A phenylalanine on one strand of Gar1 lies at the center of the site considered here, flanked by small hydrophobic residues and followed by a glycine-proline loop. The target is this H/ACA RNA-protein complex component from an unclassified member of the Halobacteriales, and the binder is a 122-residue nanobody.

Target sequence: MRPAGEVVRATGGVAVLRAAVSVDPETVDRDDPTPALSAAGLPAAGDEVVDGSLTTVGRVVDAFGPLERPYLAVDADDPAAHIGERLYVRERQR

Starting binder: QVQLVESGGGLVQAGGSLRLSCAASGRTVSSYNMGWFRQAPGKERDIVAAILKIADIIYYADSVKGRFTISRDNAKNTVYLQMNSLKPEDTAVYYCNALEGGYISPYSSGSWGQGTQVTVSS

Co-folded model of the target and the binder:
Amino acid sequence: MRPAGEVVRATGGVAVLRAAVSVDPETVDRDDPTPALSAAGLPAAGDEVVDGSLTTVGRVVDAFGPLERPYLAVDADDPAAHIGERLYVRERQR
Amino acid sequence: QVQLVESGGGLVQAGGSLRLSCAASGRTVSSYNMGWFRQAPGKERDIVAAILKIADIIYYADSVKGRFTISRDNAKNTVYLQMNSLKPEDTAVYYCNALEGGYISPYSSGSWGQGTQVTVSS
Repeated sequence: MRPAGEVVRATGGVAVLRAAVSVDPETVDRDDPTPALSAAGLPAAGDEVVDGSLTTVGRVVDAFGPLERPYLAVDADDPAAHIGERLYVRERQR
Repeated sequence: QVQLVESGGGLVQAGGSLRLSCAASGRTVSSYNMGWFRQAPGKERDIVAAILKIADIIYYADSVKGRFTISRDNAKNTVYLQMNSLKPEDTAVYYCNALEGGYISPYSSGSWGQGTQVTVSS
């Protein structure tokens, strides 16, 4: 698993994470930003989010904010219970 | 397809207020992540505020937090940016963006409006 970020806010079934990585704007192709986001390790929509015990918390829905300080919206059952917690993305297997 | 038209810009003295409108047609604003962005002369476009379709999650840039308020009116199919306590550094062209999903950012592939000029004099 790799770090997704820290939960800084919770509302309406969504945990908002300050992402553990940033994206260098100079690496981003304005016509197709996805390769740079993936190369930086920014979690993508649908990625499974787990806690430090590998218990599923939810899934990434969207990202927002500046590239140097991205935030993630994670759809979670009890997002308030995770405020202040560092969460992780479950790595996919072959 | 969604078309966006910004309005409400103008000239205002420092400390003043403006309300920007982003009127949408073609599709409903509730189907999109919506964002306000601005570009000052010689600068890159920066995110100002966003409201996500999921749970109406709201983001503000640090430079505007506490002064600006983003809101969505589904009945009027319009997104607003209420700008209070305006400063000369808020001078820019303000753009609205609608993105169906993904990372709402200055590099968004979504639909952009034409922009509305905001000028704040000292």

Numbering runs sequentially along each chain and follows no antibody scheme. Every structure and every verdict on binding is computed, and none is measured. Each variant is built from and compared with the incumbent, the best design up to that point.

## Variant 1

The mutations are I54V+I58D+G101H+Y103F. In the binder's CDR2, I54 touches target V14 and V61, and the I58 backbone hydrogen-bonds to target R9. In CDR3, G101 grazes target D62, while Y103 lies among target L37, L42, F64 and their neighbors and hydrogen-bonds to the backbone of G65, P66 and L67.

The set leaves the nanobody a weaker predicted binder. D58 adds a salt bridge to R9 and binder E44 forms one with target R30, but F103 has no hydroxyl and loses the hydrogen bonds. That loss, with reduced CDR2 packing, may outweigh the new charge pairs.

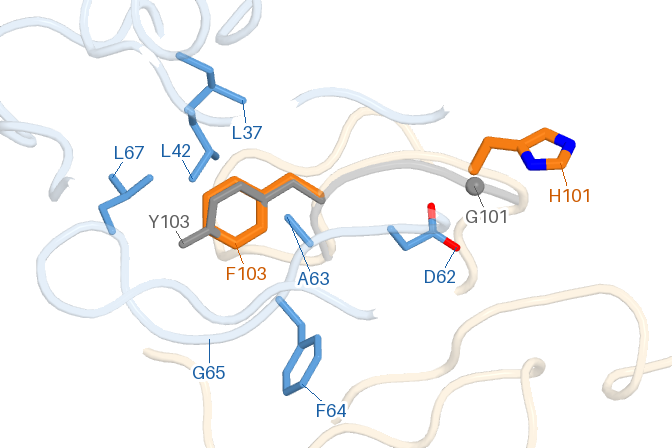
Y103F and G101H beside target D62, F64 and L67, with old side chains gray, new ones orange and target residues blue. Only one of the repeated predictions is pictured each time, with dashes for its possible hydrogen bonds; the discussion ignores those that don't recur across predictions.

## Variant 2

I54W+I104W alters the binder residue against target V14 and V61 and the one that pairs its backbone with target A63 while touching F64.

This variant is predicted to lose much of its affinity. W54 contacts V61 and D62 but not V14, and W104 keeps F64 without the backbone pairing. Binder G102 also loses its hydrogen bond to target D62. The two bulky indoles plausibly push the loops out of place.

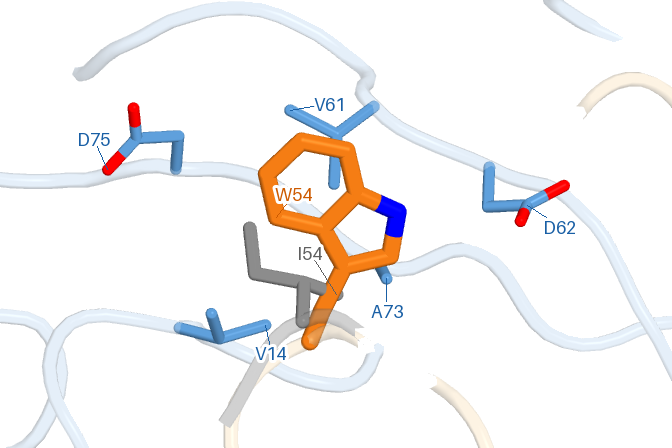
I54W with target V14, V61 and D62.

## Variant 3

In D56G+I58P+Y103F+I104V, binder D56 has no lasting target contact, I58 bonds to target R9, and Y103 and I104 engage the target backbone from A63 to L67.

The modelled affinity trails the incumbent's by a wide margin. F103 retains most of the hydrophobic contacts, but P58 only brushes R9 and V104 only brushes G65. Hydrogen bonds vanish at binder positions 58, 102, 103 and 104, a likely cost that cannot be assigned to one mutation.

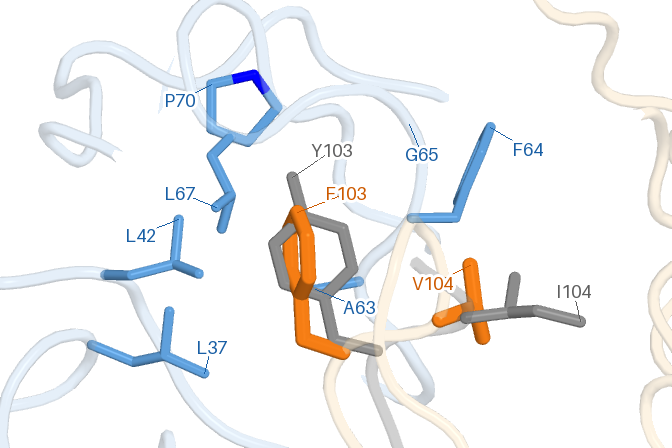
Y103F and I104V with target L37, A63, F64 and L67.

## Variant 4

I57V+G101S+Y103I+I104Y changes both loops. Binder I57 rests on target T11, V14, V16 and F64, and G101 skims D62. Y103 occupies the patch around target L37 and L67, with I104 next to it on A63 and F64.

The combination is predicted to favor complex formation, and it becomes the incumbent. Y104 now covers L37, A63, F64 and L67, taking over much of the role of Y103. I103 pairs its backbone with target G65, binder S105 pairs with G65 and L67, and binder P106 reaches target P25. V57 gives up V16, and S101 remains marginal. The gain probably comes from a reseated CDR3 that keeps a ring on the patch and extends its main-chain pairing, although no mutation is tested alone.

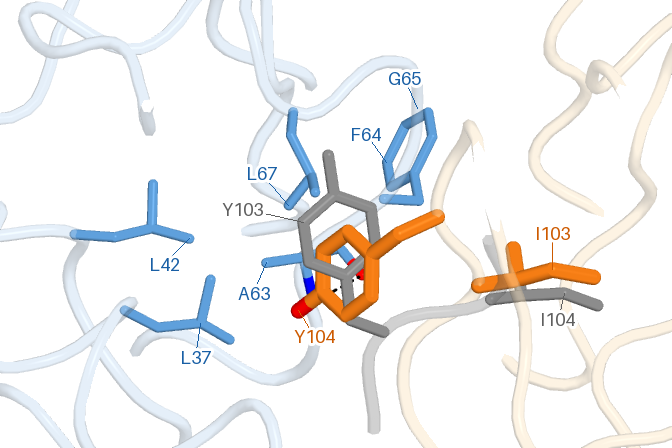
Y103I and I104Y with target L37, F64, G65 and L67, the parent binder laid onto the variant's pose.

## Variant 5

The mutations are N33Q+A55E+V57T+P106I. In CDR1, binder N33 hydrogen-bonds to target D62. A55 sits against target G12 and V14, V57 against T11, V14 and F64, and P106 against P25 and L67.

All told, the variant is expected to bind far more weakly. It cannot be placed reliably on the target, so its contacts are unknown. A charge and a hydroxyl may be poorly suited to the largely nonpolar surface around V14.

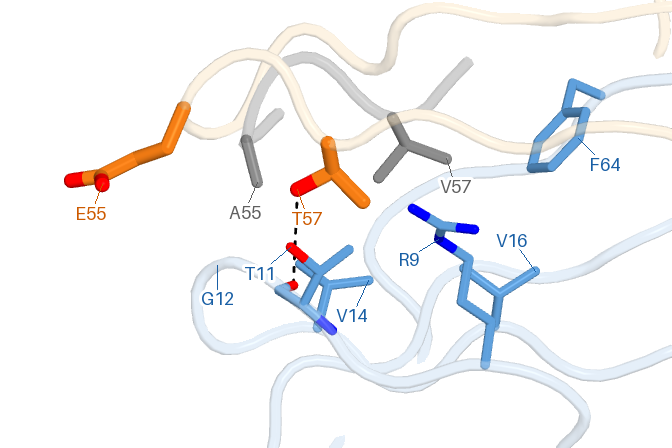
V57T and A55E near target T11, G12, V14 and F64.

## Variant 6

A55G+I58P+I103F+Y104V affects binder A55 at target G12 and V14, the backbone bonds from I58 to R9 and from I103 to G65, and Y104 on the L37 patch.

The predicted effect on affinity is strongly detrimental, and no dependable binding mode emerges. If the shorter V104 leaves the patch uncovered, a ring restored at 103 appears not to compensate in this setting.

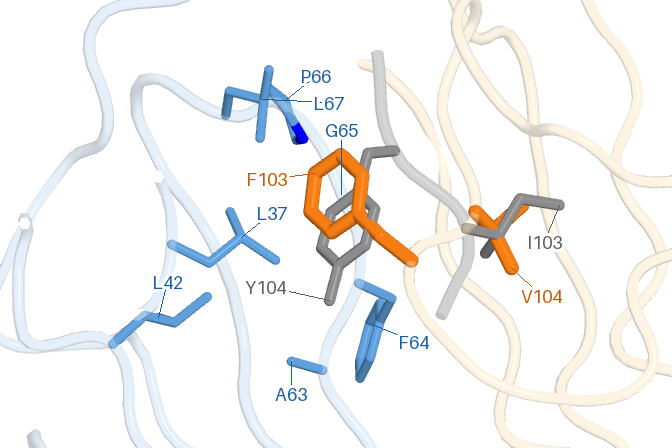
I103F and Y104V with target L37, F64 and L67, the variant laid onto the parent's pose.

## Variant 7

A55G+Y104V repeats two of those mutations, trimming the binder's methyl group at target G12 and V14 and its ring on L37, A63, F64 and L67.

The pair leaves a much weaker predicted binder, again with uncertain placement. I58P and I103F are therefore not needed for such a drop. Y104V removes far more contact surface and is the likelier cause, though glycine could also loosen CDR2.

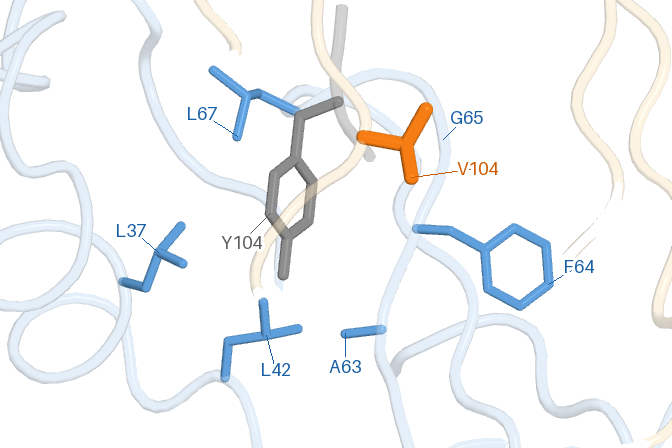
Y104V with target L37, A63, F64 and L67, the variant laid onto the parent's pose.

## Variant 8

L99I+Y107D lies within CDR3. Binder L99 makes no persistent contact with the target, and Y107 leans on target V28 and R30.

The variant gains predicted affinity and replaces the incumbent. D107 stays against R30 and forms a salt bridge with it. Binder S109 gains a hydrogen bond to the R30 backbone, and I103 adds backbone pairing with target A63. Matching a carboxylate to the arginine is the simplest explanation. I99 remains off the interface, but an indirect effect on the loop is possible.

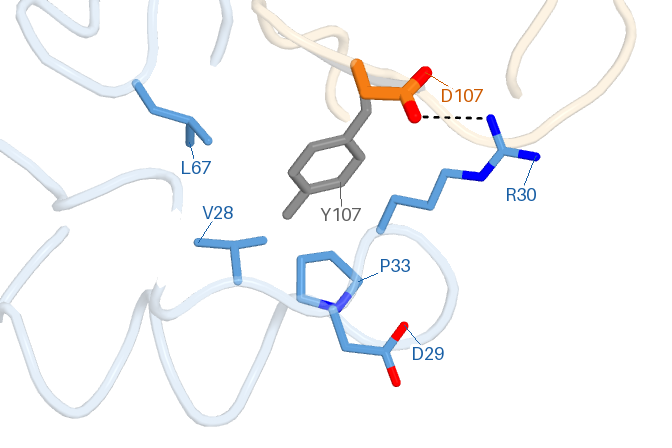
Y107D with target V28, R30 and L67.

## Variant 9

In I58P+I99N+I103Y+Y104V, binder I58 bonds to target R9 and I99 has no steady partner. I103 pairs with target A63 and G65, and Y104 covers the L37 patch.

The computed affinity falls far short of the incumbent's. Y103 recovers its original hydrogen bonds to the G65 to L67 backbone, and P58 keeps the bond to R9. However, V104 reaches only F64, and binder S105 loses its pairing with G65 and L67. CDR3 seems to slip back toward its starting arrangement, giving up the extended pairing.

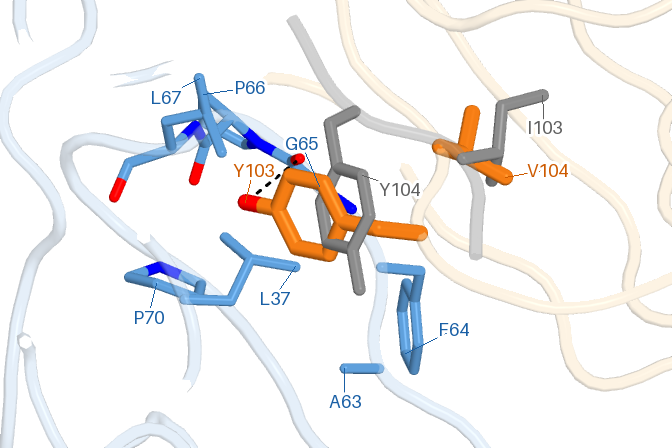
I103Y and Y104V with target F64, G65, P66 and L67.

## Variant 10

The mutations are L52T+Y59V+S105A+S108N. Binder L52 touches target F64, and Y59 spans F64, P66 and Y71. S105 pairs with the backbone of target G65 and L67, while S108 has a glancing contact with R30.

These changes are predicted to disfavor complex formation heavily, and the model settles on no clear pose. Alanine can make the same backbone bonds as serine, so shrinking two side chains that enclose F64 is the more plausible cause.

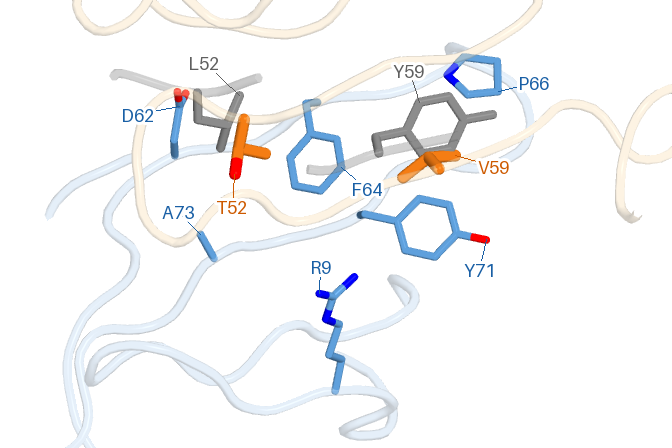
Y59V and L52T with target F64, P66 and Y71.

## Variant 11

N33D+Y104S+S105G+S109T involves binder N33, bonded to target D62, and three CDR3 residues: Y104 on the hydrophobic patch, S105 along G65 and L67, and S109 at R30.

Overall, the variant is modelled as binding much more weakly, with no trustworthy geometry. D33 would face another carboxylate, S104 could cover little of the patch, and G105 would add flexibility. Any of these may contribute.

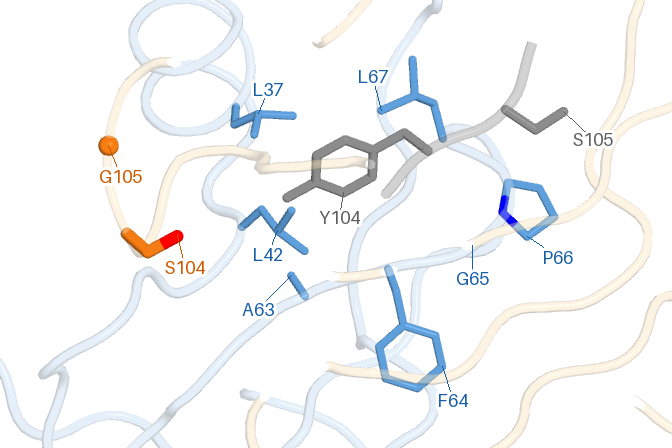
Y104S and S105G with target L37, F64, G65 and L67, the variant laid onto the parent's pose.

## Variant 12

N33R+S105P replaces the binder's hydrogen-bond partner for target D62 and the serine that pairs with the backbone of target G65 and L67.

The expected effect on affinity is severely detrimental. R33 makes a salt bridge with D62 and bonds to the A63 backbone, while P105 touches target P33 and L67 without the former pairing. Binder I103 loses its bond to G65, Y104 leaves L37, and P106 leaves P25. Proline has no amide hydrogen and restricts the backbone, so it probably unseats CDR3 at a cost the salt bridge does not repay.

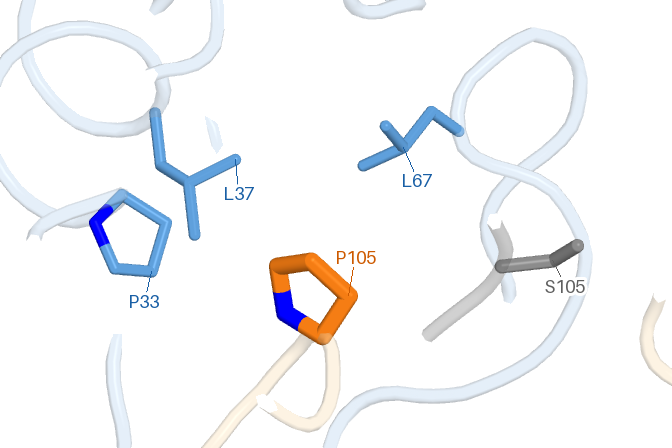
S105P with target P33, L37 and L67, the parent binder laid onto the variant's pose.

## Variant 13

I58F+Y104F changes binder I58, which meets target R9 through its backbone, and Y104, which rests on target L37, A63, F64 and L67.

The result is a weaker predicted binder, though the drop is smaller than in the variants that remove the ring at 104. F58 keeps the bond to R9, and F104 keeps the patch and adds target L42. The contacts do not explain the decline.

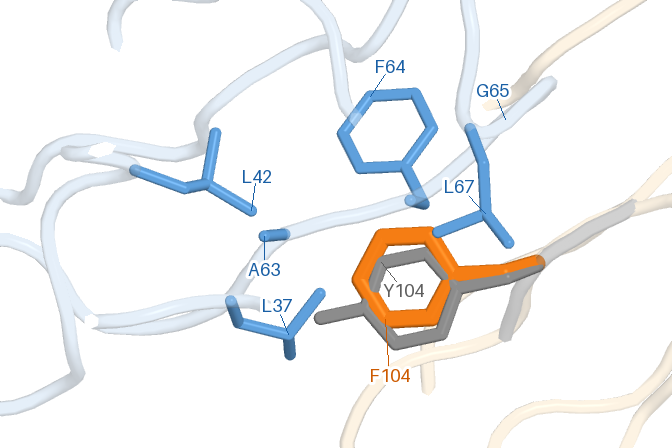
Y104F with target L37, L42, F64 and L67.

## Variant 14

In N33R+S101Y+I103M+Y104E, binder N33 bonds to target D62 and S101 just reaches it. I103 pairs with target A63 and G65 and touches F64, and Y104 lies on the L37 patch.

The variant suffers a large predicted loss of affinity, and its position on the target is unresolved. Glutamate at 104 would put a charge among leucine and phenylalanine side chains, a likely penalty. The other mutations cannot be judged separately.

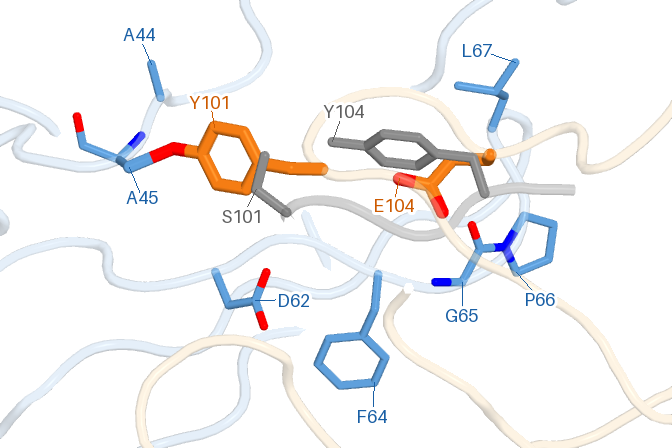
S101Y and Y104E with target D62, F64 and L67.

## Variant 15

The mutations are V57E+I58L+G102W+P106A. Binder V57 contacts target T11, V14 and F64, and P106 contacts P25. The backbones of I58 and G102 bond to target R9 and D62, respectively.

The predicted affinity lies far below the incumbent's, and no credible complex is obtained. E57 would bring a charge to a mostly nonpolar surface, and tryptophan may not fit where glycine approaches the target strand.

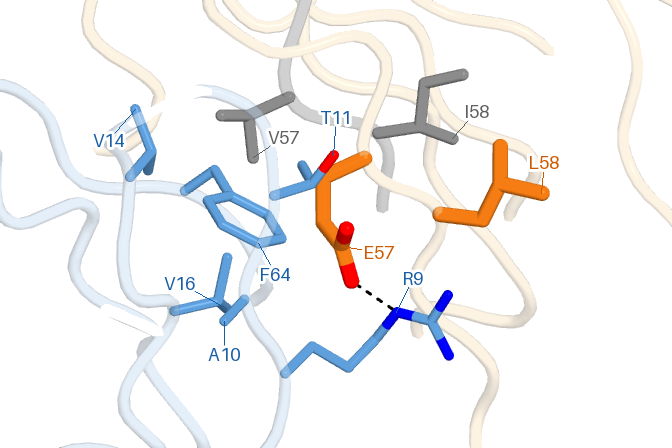
V57E and I58L with target R9, T11, V14 and F64.

## Variant 16

N33D+L52I+I54F+S101N alters binder N33 and S101, both near target D62, along with L52 on target F64 and I54 on V61.

The set likely disfavors complex formation to a large degree, and the modelled pose is unreliable. Repulsion between D33 and target D62 is one possible reason. Crowding at 54 is another, consistent with the earlier tryptophan variant.

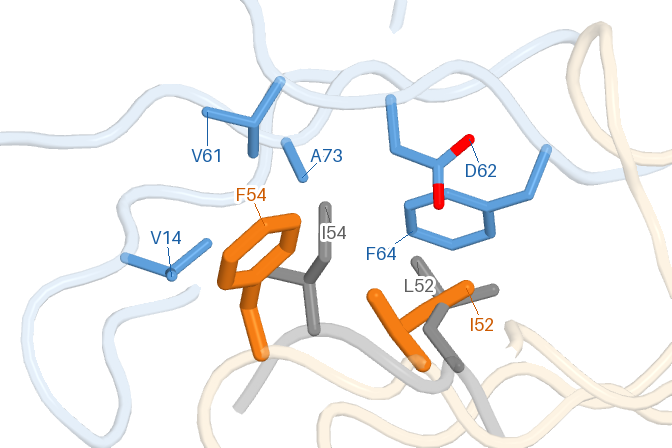
L52I and I54F with target V14, V61 and F64.

## What the target asks of a binder

The best design overall is variant 8, which carries I57V+L99I+G101S+Y103I+I104Y+Y107D. It is predicted to bind far more strongly than the starting nanobody, and its interface is modelled with confidence.

Final sequence: QVQLVESGGGLVQAGGSLRLSCAASGRTVSSYNMGWFRQAPGKERDIVAAILKIADVIYYADSVKGRFTISRDNAKNTVYLQMNSLKPEDTAVYYCNAIESGIYSPDSSGSWGQGTQVTVSS

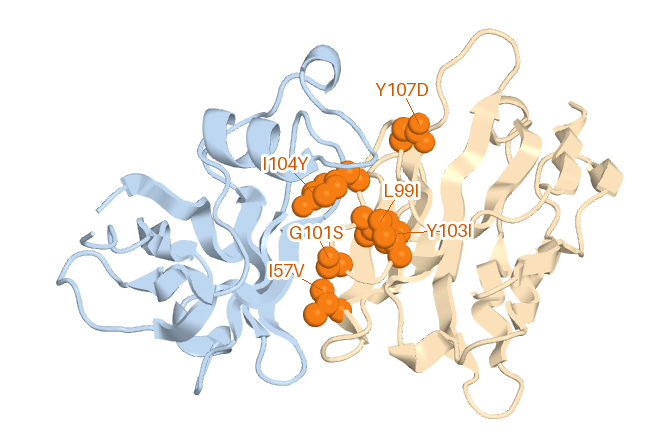
The whole final complex, with the target pale blue, the binder pale orange and side chains that differ from the start as orange spheres.

The predictions favor a binder that surrounds target F64 with hydrophobic side chains, here L52, V57, Y59, I103 and Y104. Binder position 104 is best served by tyrosine, whose ring also covers target L37 and L67. Isoleucine at 103 and serine at 105 accompany main-chain pairing with target A63, G65 and L67, and glycine at 102 bonds to target D62.

Around this core, the favored design keeps aliphatic residues at binder 54, 55 and 57 against target V61, G12 and V14, a backbone bond from 58 to target R9, and neutral N33 opposite target D62. It also pairs an aspartate at binder 107 with target R30.

The predictions argue against small or charged residues at binder 104, proline at 105, bulky rings at 54, polar residues at 57, smaller side chains at 52 and 59, and an acid at 33. Each was tested only alongside other mutations, so these cautions are inferences. In these models, a new salt bridge accompanies a gain only when the CDR3 ring contact and backbone pairing stay intact.